Scientist: This site on a bacterial acyl-CoA thioesterase poses a mixed chemical problem: a strand with backbone groups to satisfy, among aromatic side chains and scattered charges.

The target sequence is MMPRDTNAQGTIFGGVILSYIDQAGAIEARRQGANIMLTVAMDKITFHQPVFVGDLVSFWTETIRIGNTSITVKVVVDVFRGNGSAQKLLVTEAQVVYVNVGEDRKPAPIRRAG

The starting 67-residue minibinder is RPSPSLQIVFFYPDDGGDPRVVGFVSPSDNVTRAELERIERRAFEILESGSVEAAAAFLRDAIRRLQ

Co-folded model of the target and the binder:
Amino acid sequence: MMPRDTNAQGTIFGGVILSYIDQAGAIEARRQGANIMLTVAMDKITFHQPVFVGDLVSFWTETIRIGNTSITVKVVVDVFRGNGSAQKLLVTEAQVVYVNVGEDRKPAPIRRAG
Amino acid sequence: RPSPSLQIVFFYPDDGGDPRVVGFVSPSDNVTRAELERIERRAFEILESGSVEAAAAFLRDAIRRLQ
Repeated sequence: MMPRDTNAQGTIFGGVILSYIDQAGAIEARRQGANIMLTVAMDKITFHQPVFVGDLVSFWTETIRIGNTSITVKVVVDVFRGNGSAQKLLVTEAQVVYVNVGEDRKPAPIRRAG
Repeated sequence: RPSPSLQIVFFYPDDGGDPRVVGFVSPSDNVTRAELERIERRAFEILESGSVEAAAAFLRDAIRRLQ
């Protein structure tokens, strides 16, 4: 099995963090009414801090736009550094766009609770 | 109507093991961001003084009680 999550210095690869950003955003999009969805964009990503083995990593989501067939979720990634620091550090922010689709994989209106 | 925040917490063991996903939390009328931040900080305190497994157990229990 590849050491897919870390490099030799214990830094978590950025791609791993991106995959969890996508997962966190999809859960929020589902709660807002999306059912089957496709991720169509991930934007405004800058890594401000590395993530190391031993960190407690948190993904905070907020829906910032609901369109007819799409949902945009802001995901903020924080760490508590596992090296004894009590400081919470911002790792990255992202905006992820999901499109709600039907069984045919074509865009479908988002069902709102009612 | 509040737009909820959702927290996903990973622990990365010092030995380079797989990251742990503890769970997802949906804020409700009775659960604020500040309450989630307190749980997060408490989990970190447990992690610093104990084991990843103890911190994960605390988080799973805390999340279950909120849902």

Colleague: Every structure and outcome here is computed, and none is measured.

Scientist: Each round edits the current lead, initially that minibinder. Does Leu36Phe raise, lower or preserve predicted binding?

Colleague: It lowers it. Both side chains reach from the binder's helix to target Trp60, but binder Phe44 loses contact with target Ser85. The larger ring may fit less comfortably.

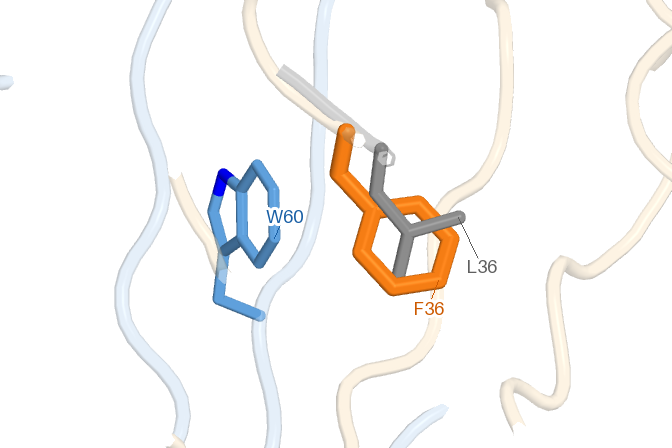
Leu36Phe beside target Trp60, with the old side chain gray, the new one orange and target residues blue. In every panel, a dashed line is a polar contact in that particular model; the description keeps to bonds found in a majority of the models.

Scientist: With Pro19Val and Val21Arg, would you expect a stronger or weaker binder?

Colleague: Stronger in the prediction, so both are kept. In the binder's second strand, position 19 gives up its contact with target Asp5, while position 21 stays against target Tyr20. Valine may suit a strand better than proline, but neither edit can take sole credit.

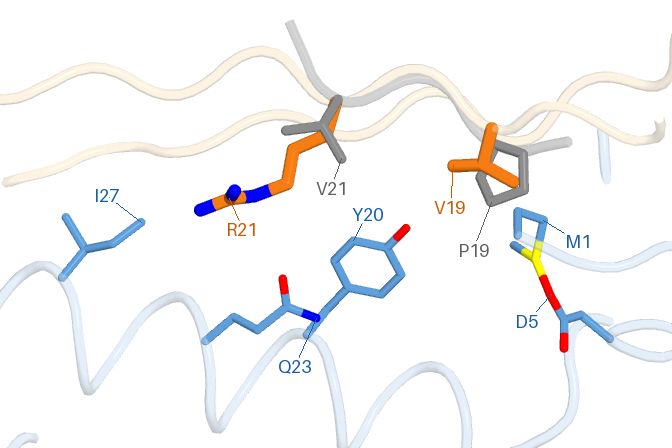
Pro19Val and Val21Arg with target Asp5, Tyr20 and Gln23.

Scientist: Are Gly17Leu and Phe44Glu likely to reinforce the interaction?

Colleague: No, they are predicted to undermine it. Binder Leu17, in the second strand, finds no lasting partner. On the helix, Glu44 keeps target Phe80 and pairs with target Lys88, but leaves the loop residues Arg81 and Ala86. A salt bridge may be poor compensation for the ring.

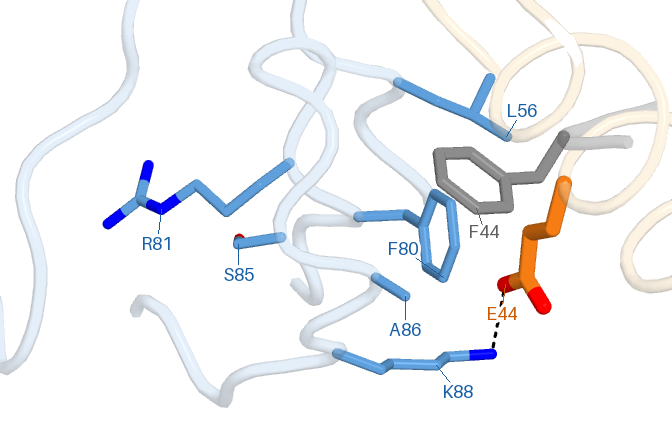
Phe44Glu with target Phe80, Arg81, Ala86 and Lys88.

Scientist: Is Ala43Met deleterious to binding?

Colleague: Yes, as modelled. This helix position still only grazes target Leu56, but the binder shifts, and its first strand trades backbone hydrogen bonds to target Phe59 and Thr61 for a different one to Thr61. Perhaps the extra bulk cannot fit without rearrangement.

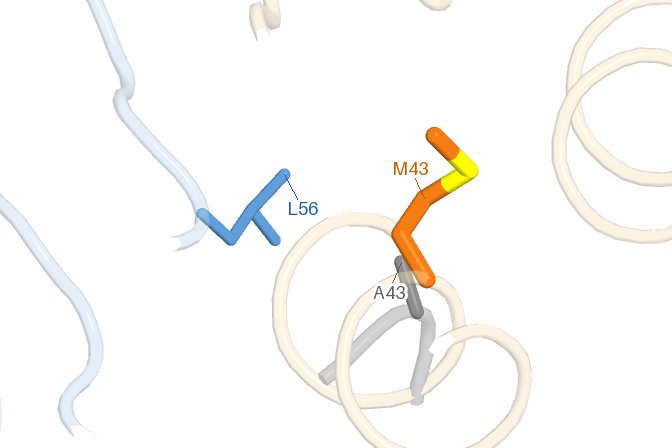
Ala43Met with target Leu56.

Scientist: Where does Leu6Trp with Phe11Ile stand against the current lead?

Colleague: Behind it in predicted binding. Both sit in the first strand. Trp6 keeps target Trp60 but loses Ser58. Binder Phe11 nestles among target Ile12, Val16, Ile17, Tyr20, Val51 and Val57, with a backbone bond to Gly54; isoleucine retains only Val57. Emptying that pocket probably contributes.

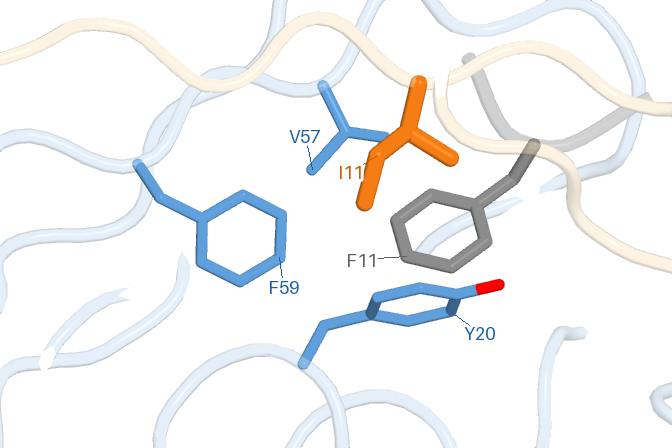
Phe11Ile with target Tyr20, Val57 and Phe59, the old binder overlaid on the new pose.

Scientist: Does Arg21Gln raise, lower or preserve binding?

Colleague: It preserves predicted binding, and the current lead keeps arginine. Glutamine also lies against target Tyr20, suggesting that positive charge is dispensable here.

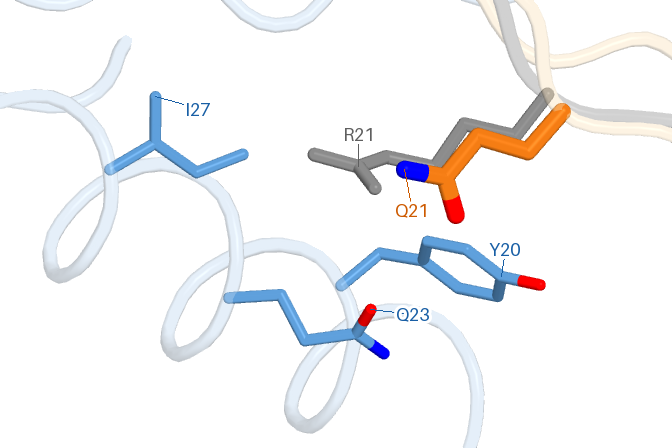
Arg21Gln with target Tyr20, Gln23 and Ile27.

Scientist: Would Glu37Asp make a stronger or weaker binder?

Colleague: Neither; the prediction is comparable, so Glu37 stays. The shorter helix side chain nearly loses target Trp60, while binder Glu40 settles against target Lys88. That particular Trp60 contact seems to matter little.

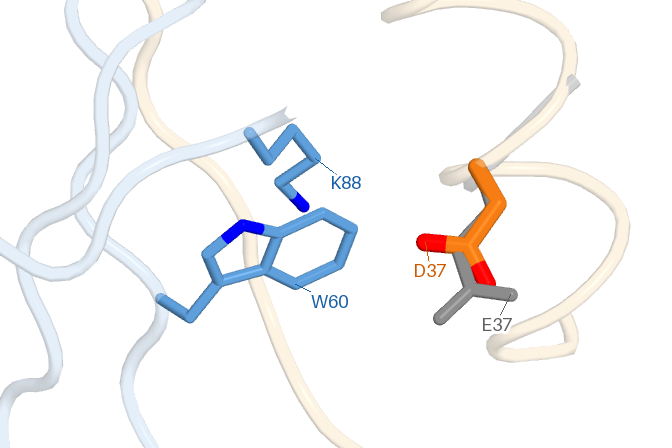
Glu37Asp with target Trp60 and Lys88.

Scientist: Is the interaction likely to be reinforced by Arg21Gly with Glu40Ile?

Colleague: No, it is expected to weaken. Binder Gly21 loses target Tyr20. On the helix, Ile40 still meets target Trp60 and Phe80, but forfeits glutamate's hydrogen bond to Ser58 and salt bridge to Lys88. The binder also moves, and either edit could be responsible.

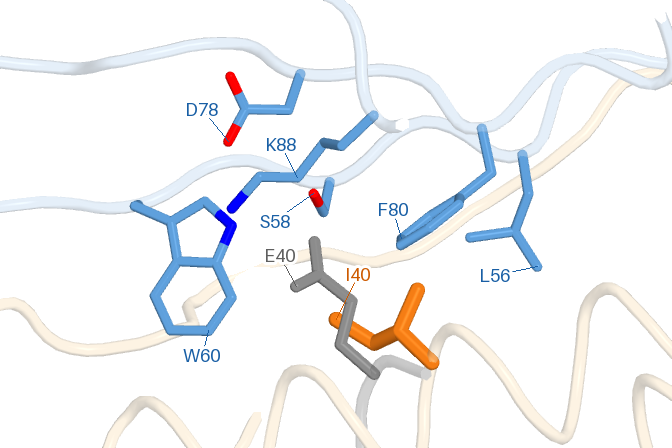
Glu40Ile with target Ser58, Trp60, Phe80 and Lys88.

Scientist: Are Ser5Gly and Phe44Tyr deleterious together?

Colleague: No, they are predicted to be advantageous, and both join the current lead. Gly5, in the first strand, loses a hydrogen bond to target Glu28 but keeps its backbone bond to Thr61. Binder Tyr44 stays on target Phe80 and adds hydrogen bonds to the target's loop backbone at Arg81, Gly84 and Ser85. The hydroxyl plausibly helps, though its effect is not isolated.

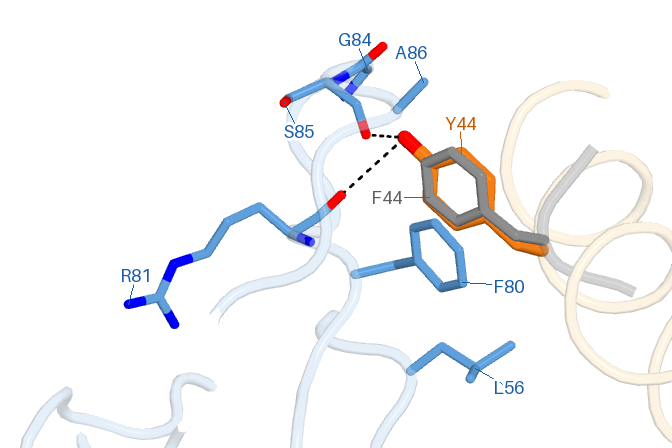
Phe44Tyr with target Phe80, Arg81, Gly84 and Ser85.

Scientist: Where does Val9Leu with Glu40Arg stand?

Colleague: Far behind the current lead in predicted binding. Arg40 forms its salt bridge with target Asp78 instead of Lys88, which is now a nearby like charge. Leu9, in the first strand, keeps valine's contacts with target Tyr20, Val57 and Phe59, but binder Phe11 loses target Ile17 and Tyr20. Leucine may be crowding its neighbor.

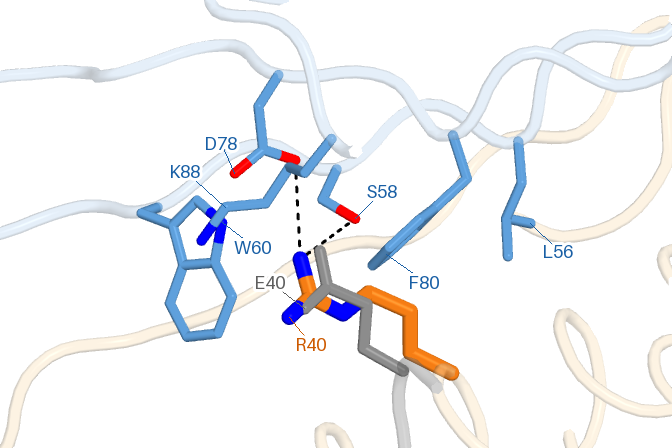
Glu40Arg with target Ser58, Asp78 and Lys88.

Scientist: What do Phe11Ile and Arg21Leu do to binding?

Colleague: They lower it, by prediction. Binder Leu21 maintains contact with target Tyr20, whereas Ile11 again keeps only target Val57. Two setbacks sharing Phe11Ile suggest that the pocket needs the ring, although both involve a second edit.

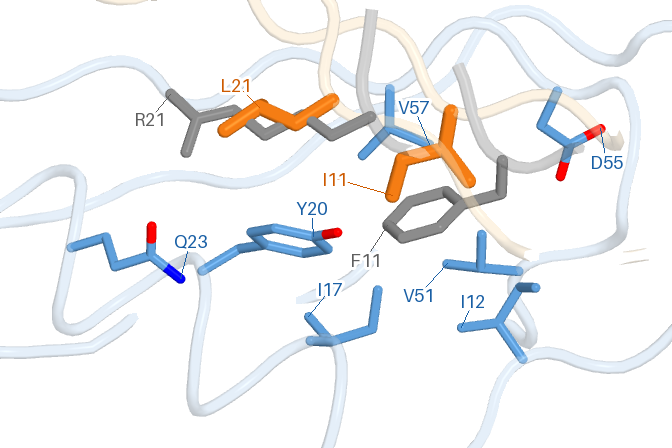
Phe11Ile and Arg21Leu with target Ile12, Ile17, Tyr20 and Val57.

Scientist: With Gly5Arg, would you call the binder stronger or weaker?

Colleague: Weaker, as computed. The backbone bond to target Thr61 survives, but the new side chain lies against target Arg31. Repulsion between the two positive charges is a likely cause.

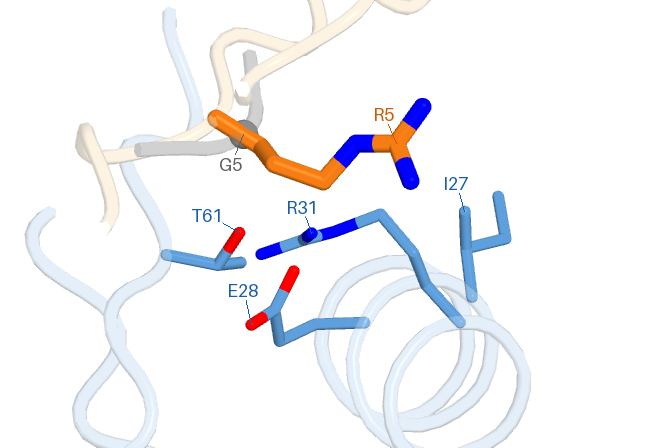
Gly5Arg with target Glu28, Arg31 and Thr61.

Scientist: Is Phe10Ile likely to reinforce the interaction?

Colleague: Yes, that is the prediction, and the edit is kept. Either residue rests on target Leu56 from the first strand. Binder Pro13 gains target Val53, while binder Phe11 loses target Val51. These contacts don't clearly explain the gain, though isoleucine's preference for strands may help.

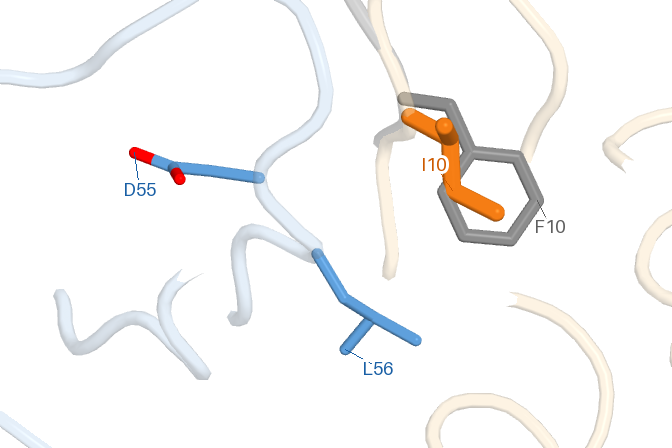
Phe10Ile with target Asp55 and Leu56.

Scientist: On this new lead, is Val9Leu with Glu40Arg deleterious?

Colleague: Yes, predicted binding again falls sharply. Arg40 pairs with target Asp78 near Lys88 and also reaches Leu56, while Leu9 keeps valine's partners. Binder Val19 loses target Pro3, but binder Phe11 loses nothing this time, so crowding it cannot be the whole explanation.

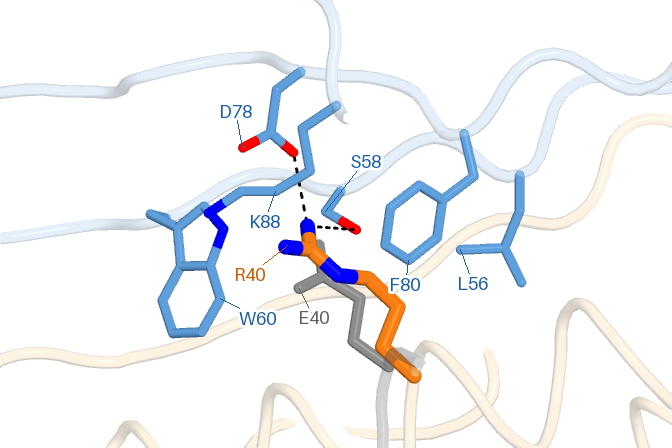
Glu40Arg with target Leu56, Asp78 and Lys88.

Scientist: How does Leu6Gly with Val9Ala compare with the current lead?

Colleague: Its predicted binding is far behind. Gly6 gives up leucine's packing against target Ser58 and Trp60, Ala9 no longer reaches target Tyr20, and the binder shifts. Ala9 keeps its backbone bond to target Val57, so strand pairing apparently needs side-chain support.

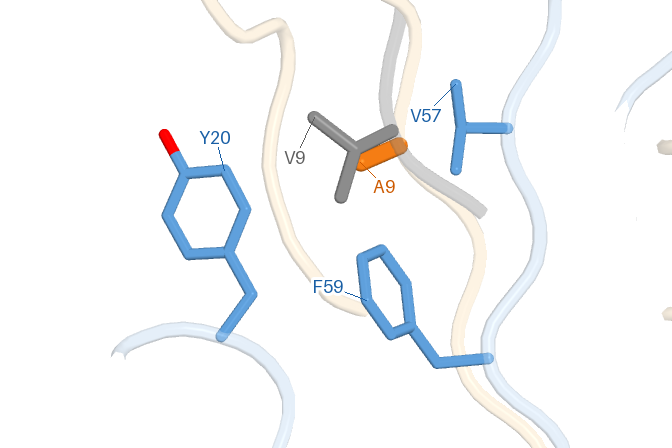
Val9Ala with target Tyr20, Val57 and Phe59.

Scientist: Do Glu40Arg and Glu48Arg raise, lower or preserve binding?

Colleague: They preserve it in the prediction, and neither is adopted. Arg40 again pairs with target Asp78, while Arg48, further along the helix, loses glutamate's hydrogen bond to target Gly84. This points to Val9Leu as the main liability in the earlier pairs, unless Glu48Arg is compensating here.

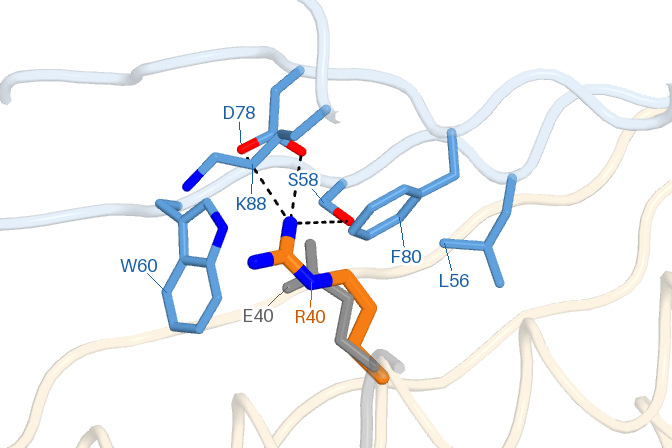
Glu40Arg with target Trp60, Asp78, Phe80 and Lys88.

Scientist: Which design is best overall?

Colleague: The one carrying Ser5Gly, Phe10Ile, Pro19Val, Val21Arg and Phe44Tyr, which is predicted to bind far better than the start, with a confidently modelled interface.

Its sequence is RPSPGLQIVIFYPDDGGDVRRVGFVSPSDNVTRAELERIERRAYEILESGSVEAAAAFLRDAIRRLQ

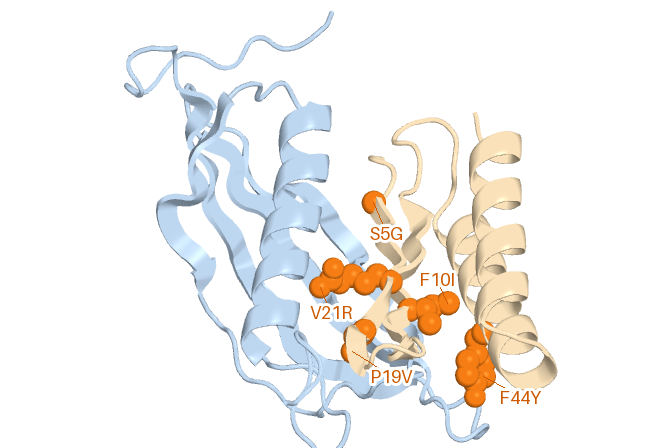
The final complex, with the target pale blue, the binder pale orange and changed side chains as orange spheres.

Scientist: So what does this target want from a binder?

Colleague: The predictions favor a strand whose positions 5, 7, 9 and 11 pair with the backbone of target Thr61, Phe59, Val57 and Gly54. Its side chains appear to need close size matching: leucine at 6, valine at 9, isoleucine at 10 and phenylalanine in the pocket at 11. In the second strand, they favor valine at 19 together with arginine or glutamine at 21, over target Tyr20.

On the helix, they favor Leu36 against target Trp60, Tyr44 against target Phe80 and the adjoining loop, and a long polar residue at 40, such as glutamate, that bonds to target Ser58. They argue against arginine at 5 and added bulk at 36 or 43. Less certainly, because those edits come in pairs, they also discourage resizing 6 or 9 and removing the rings at 11 or 44.